# Tuning a nanobody against FliW

The starting design was a 120-residue nanobody that sat with all three CDR loops against the flagellar assembly factor FliW from Syntrophus aciditrophicus. Its CDR2 covered a largely hydrophobic patch, CDR1 lay alongside, and CDR3 reached from a FliW loop to the C-terminal region.

FliW sequence: MKISTTRFGMIEISESDIILMRRGILGFEESKKYALLYQDVKNPFLWFQSLDDGATAFVVIDPFLLQPYYQPELNDDTLEKLEIDNPEDVALMVIVSIRSNPVLLTANLRAPIVINAAKKKACQVVLEDSRFPIRYDILKNREFLLGGHCYEISATAP

Starting nanobody: QVQLVESGGGMVQPGGSLRLSCAASGFTFSRYPMSWVRRAPGKGPEWVSDIAYILGKTYYADSVKGRFTISRDNAKNTLYLQMNSLKPEDTALYYCVKINFTIDDYFESWGQGTQVTVSS

Numbering runs sequentially along each chain and follows no antibody scheme. Four salt bridges joined the chains, linking the nanobody's Arg31, Lys57, Asp104 and Glu108 to FliW's Asp62, Asp17, Arg142 and Lys42, respectively. All structures and effects here came from computation, and none from experiment.

Each mutant was made from the current lead, meaning the best design up to that point, and every change was in the nanobody.

## Around FliW's Asp62, Lys42 and Arg142

The first mutant changed tyrosine 53 to arginine and isoleucine 103 to tryptophan. Tyr53 had rested against FliW's Asp62, while Ile103 nestled among its Phe45, Ile138, Arg142 and Leu145. The pair was a predicted loss and was dropped. The model could not place the mutant reliably. Tryptophan may have been too bulky for the isoleucine's niche, though either change could have been responsible.

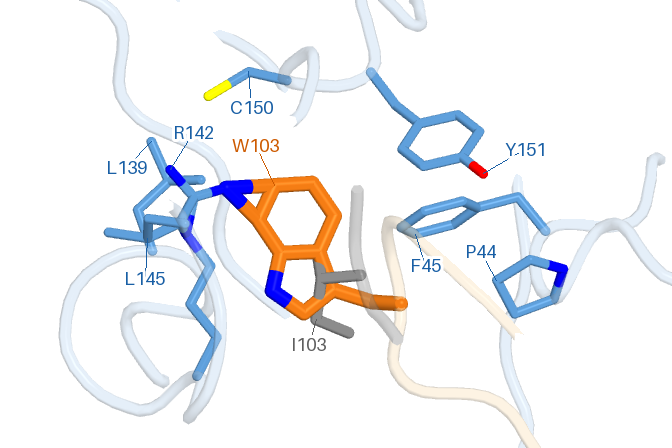
Isoleucine 103 to tryptophan near FliW's Phe45, Arg142 and Leu145, with the old side chain gray, the new one orange and target residues blue. Each close-up shows one of several predicted models, with close polar atoms joined by dashes; the text follows the consensus of the predictions, so the two can differ.

Next, threonine 102 went to glycine, removing a CDR3 side chain that touched FliW's Leu146. By the model, this mutant was less likely to bind, and it was set aside. No dependable pose emerged. Glycine offers no side chain for packing and loosens the backbone, and either effect could have mattered.

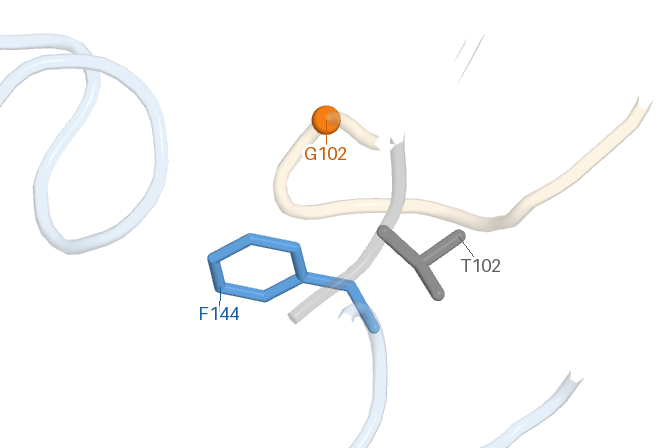
Threonine 102 to glycine near FliW's Phe144, with the old binder laid onto the new pose.

Arginine 31 to methionine came together with isoleucine 99 to glutamate. Besides its salt bridge, Arg31 had leaned on FliW's Phe64, and Ile99 had lain against the target's Lys42. A large predicted loss ruled the pair out, and the binding geometry was left uncertain. Methionine cannot keep the salt bridge, and glutamate may have put charge where nonpolar packing fitted better, but their effects were not separated.

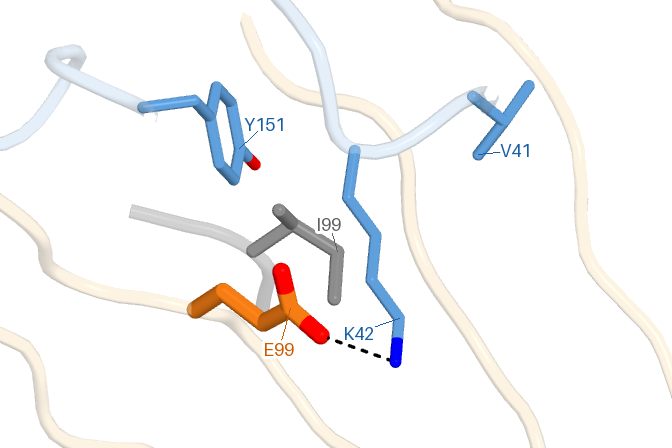
Isoleucine 99 to glutamate beside FliW's Val41, Lys42 and Tyr151.

## CDR2 against FliW's Tyr38

Changing tyrosine 59 to valine removed a ring that lay against FliW's Tyr38 and Val41. This was predicted to be harmless, though no improvement, so the current lead stood. Valine made no lasting contact, and the nanobody shifted: its Ile54 traded the target's Leu36 for Asp62, and its Phe101 gained a backbone hydrogen bond with the target's Leu145. Such gains may have offset the missing ring.

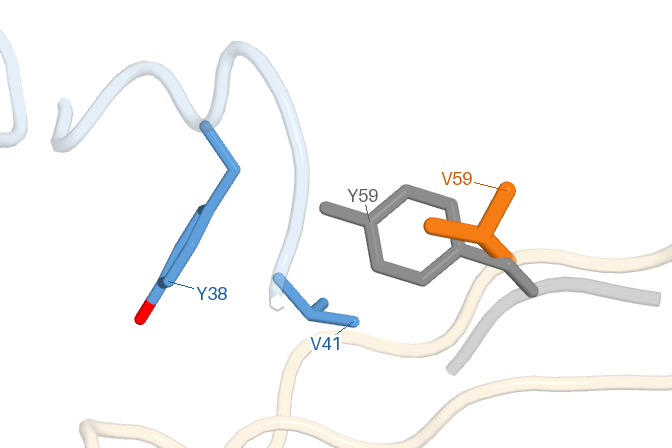
Tyrosine 59 to valine beside FliW's Tyr38 and Val41.

Alanine 52, which also touched FliW's Tyr38, was changed to leucine. That was predicted to diminish binding and was not kept. With no trustworthy pose to inspect, crowding is only an inference, but a methyl group already meeting the target may leave little room for more.

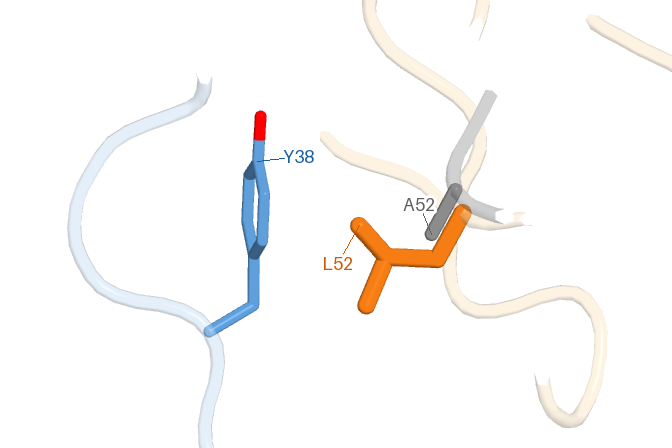
Alanine 52 to leucine next to FliW's Tyr38.

## FliW's Val41 loop and the neighboring CDR3 contacts

Tyrosine 106 to glutamate replaced a ring resting on FliW's Lys42 with an acid. The prediction hardly moved, and tyrosine stayed. Despite the opposite charges, Glu106 formed no stable contact. In a shifted pose, the nanobody's Thr102 engaged Lys42 while Phe101 let go of it, perhaps an even exchange.

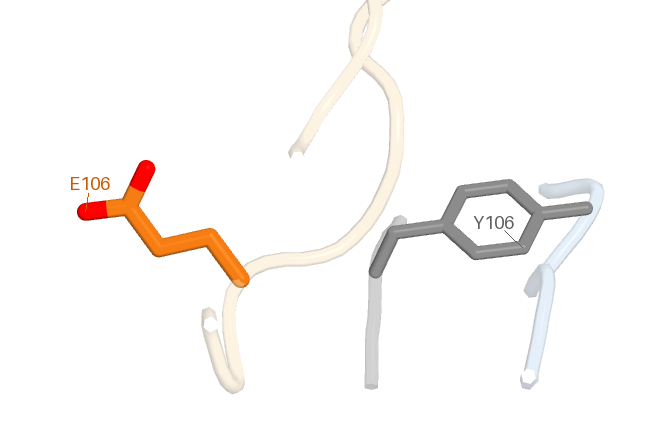
Tyrosine 106 to glutamate, with the old binder laid onto the new pose and no FliW residue near enough to draw.

The next mutant combined phenylalanine 101 to leucine with phenylalanine 107 to tyrosine. Phe101 had spanned FliW's Val41 through Pro44, plus Leu65, and Phe107 had met its Tyr151. A slight predicted gain made this the current lead. As the pose adjusted, Leu101 held the target's Lys42 and Pro44, and Tyr107 settled against its His149. A smaller residue at 101 may have fitted the loop more easily, but neither change can take the credit alone.

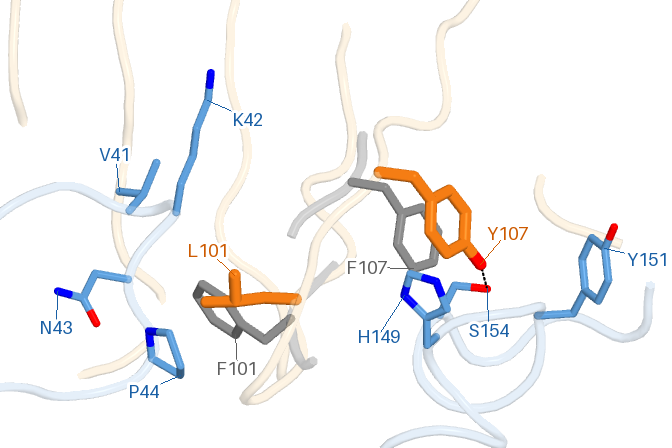
Phenylalanine 101 to leucine and phenylalanine 107 to tyrosine, with FliW's Lys42, Pro44, His149 and Tyr151.

Aspartate 50 to valine was paired with lysine 98 to glutamine. Asp50 had sat against FliW's Val41, whereas Lys98 had no consistent target partner. The model made this mutant far less likely to bind, and it was discarded. It had no reliable pose to explain why. Valine might seem a natural neighbor for Val41, but either charged residue could have been supporting the nanobody's own loops.

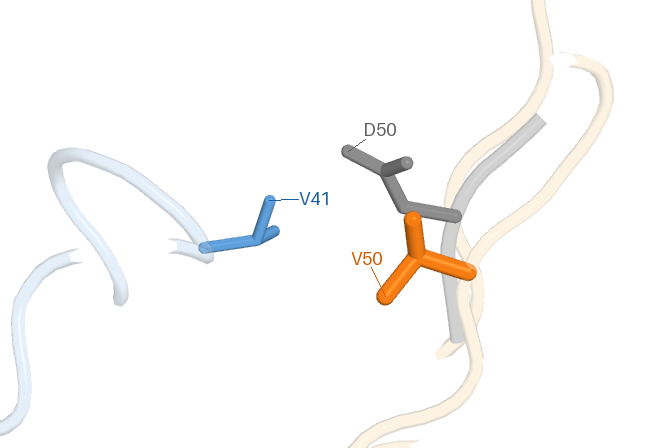
Aspartate 50 to valine beside FliW's Val41.

Aspartate 105 to glycine removed a side chain at a position that touched FliW's His149 and hydrogen bonded to it. This was predicted to boost binding greatly, and the mutant became the current lead. Gly105 only grazed the target's Lys42, but the nanobody resettled, bringing Leu101 onto FliW's Leu65 and Trp110 onto its Ala157. The benefit was probably indirect, with backbone freedom or the loss of a charge letting CDR3 sit better.

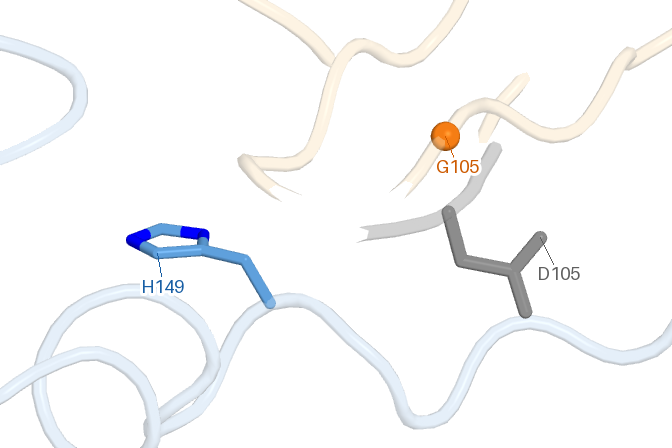
Aspartate 105 to glycine, shown with FliW's His149.

Then came aspartate 50 to leucine with tyrosine 106 to histidine, at positions touching FliW's Val41 and Lys42, respectively. The combination was predicted to be very harmful and was dropped. No convincing pose was found. Both mutants that made position 50 hydrophobic fared badly, and position 106 had earlier tolerated glutamate, so suspicion falls on losing Asp50, although that was never tested alone.

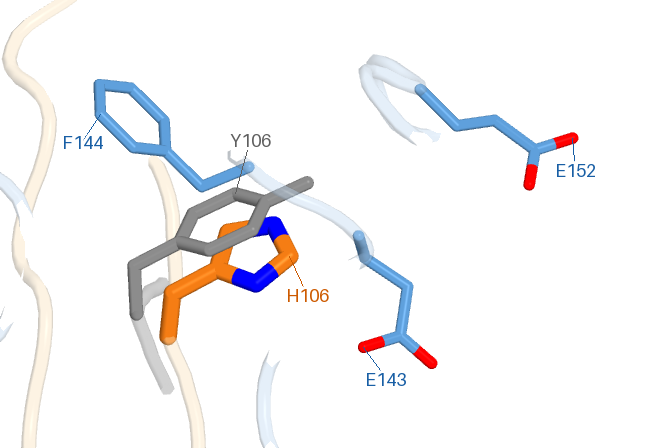
Tyrosine 106 to histidine near FliW's Glu143, Phe144 and Glu152, with the old binder laid onto the new pose.

Isoleucine 51 to leucine accompanied threonine 102 to methionine. Ile51 had only brushed FliW's Val41, and Thr102 still met its Leu146. The result was a steep predicted loss, so neither was kept. Met102 retained Leu146 and added the target's Tyr151, and other contacts appeared, while the nanobody's Tyr53 lost a hydrogen bond to FliW's Asp62. These contacts do not readily explain so large a drop.

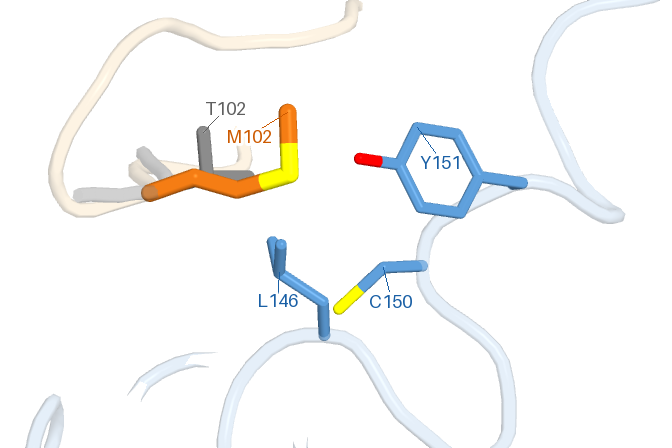
Threonine 102 to methionine among FliW's Leu146, Cys150 and Tyr151.

Leucine 101, by then touching FliW's Lys42, Pro44 and Leu65, was changed to valine. This was predicted to be slightly helpful and was carried into the current lead. Val101 kept Lys42 and Pro44 but gave up Leu65. The nanobody also lost Glu108's salt bridge and Trp110's contact with the target's Ala157. Lost contacts do not account for a gain, but a compact, beta-branched residue may have suited the loop's shape.

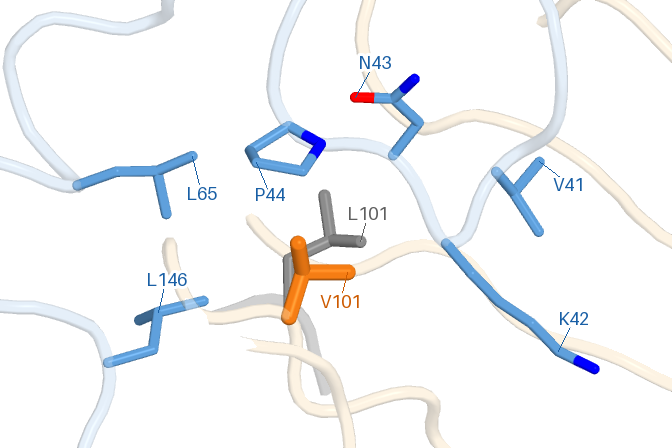
Leucine 101 to valine, with FliW's Val41, Lys42, Pro44 and Leu65.

## The rim and FliW's C-terminal tail

Serine 109, which had no regular contact with FliW, was changed to phenylalanine. Predicted binding stayed about level, and the current lead remained. Phe109 lay against the target's Ser154 and Ala155, forming a backbone hydrogen bond with the latter. The shifted nanobody regained Glu108's salt bridge but lost Ile54's contact with FliW's Met93, so the effects may have canceled.

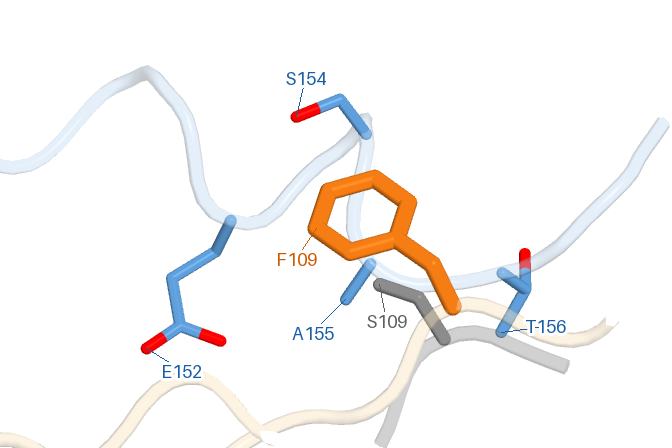
Serine 109 to phenylalanine near FliW's Glu152, Ser154, Ala155 and Thr156.

Tyrosine 32 to valine altered a CDR1 residue that likewise lacked a steady partner. The model found it essentially neutral, and it was not adopted. Val32 stayed unengaged as the pose moved. The nanobody's Gly26 and Phe27 gained backbone hydrogen bonds to FliW's tail, possibly balancing the loss of Ile54's bond to the target's Tyr38 and Ile99's contact with its Lys42.

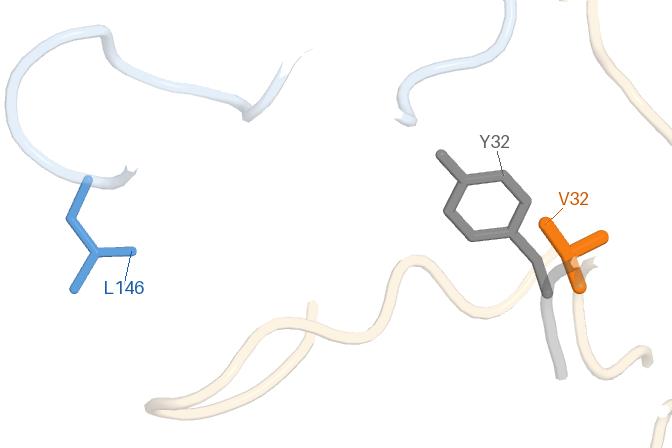
Tyrosine 32 to valine, shown with FliW's Leu146.

Serine 109 to histidine revisited that unengaged CDR3 position. This mutant was about as likely to bind as the current lead, by the model, so serine stayed. In another shifted pose, His109 touched FliW's Cys150, Glu152 and Ile153 and hydrogen bonded to the backbone of its Tyr151. Two different rings had now reached the tail without benefit, perhaps because it is too flexible to offer much grip.

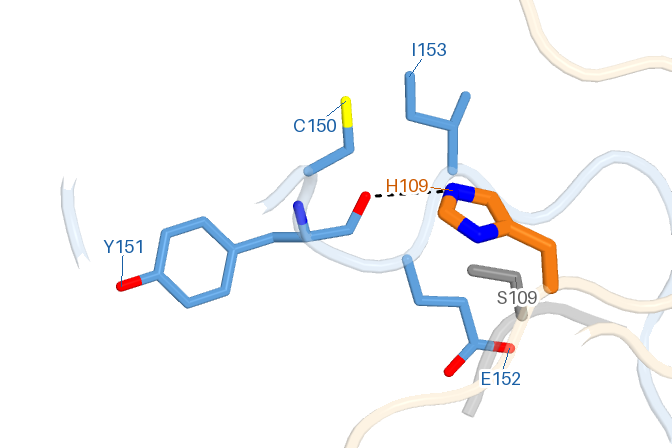
Serine 109 to histidine alongside FliW's Cys150, Tyr151, Glu152 and Ile153.

## The interface as a whole

The best design carried phenylalanine 101 to valine, aspartate 105 to glycine and phenylalanine 107 to tyrosine. It was a large predicted gain over the start, with moderate confidence in the modelled interface.

Final nanobody: QVQLVESGGGMVQPGGSLRLSCAASGFTFSRYPMSWVRRAPGKGPEWVSDIAYILGKTYYADSVKGRFTISRDNAKNTLYLQMNSLKPEDTALYYCVKINVTIDGYYESWGQGTQVTVSS

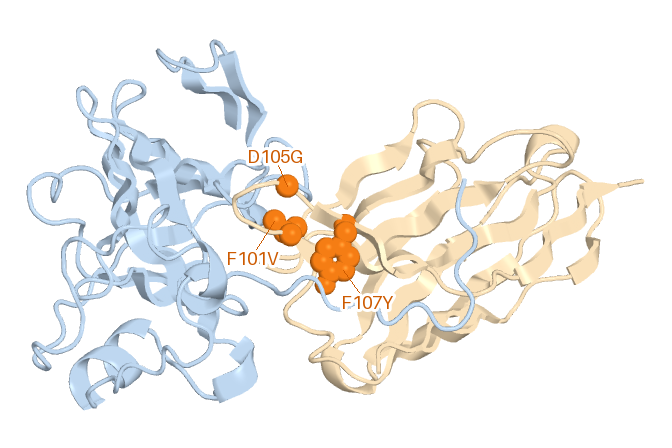
The final complex, with FliW pale blue, the nanobody pale orange and side chains that differ from the start as orange spheres.

The predictions favored a binder with hydrophobic contacts flanked by charge pairs. The nanobody's Ile54 and Leu55 covered the patch around FliW's Ile19, Leu36 and Met93, while its Lys57 and Asp104 paired with the target's Asp17 and Arg142. Those four nanobody positions were never varied, so their importance is inferred from the structures.

Among the tested positions, the predictions favored a small alanine at 52 against FliW's Tyr38, a compact aliphatic residue at 101 against its Lys42 and Pro44, and above all glycine at 105. They supported keeping Thr102, although it had no steady contact in the final model. On the weaker evidence of paired changes, they also favored retaining Arg31, Asp50, Tyr53, Ile99 and Ile103. They argued against bulk at 52, glycine at 102 and probably hydrophobic residues at 50, and they gave no clear reward for simply adding contacts to FliW's tail.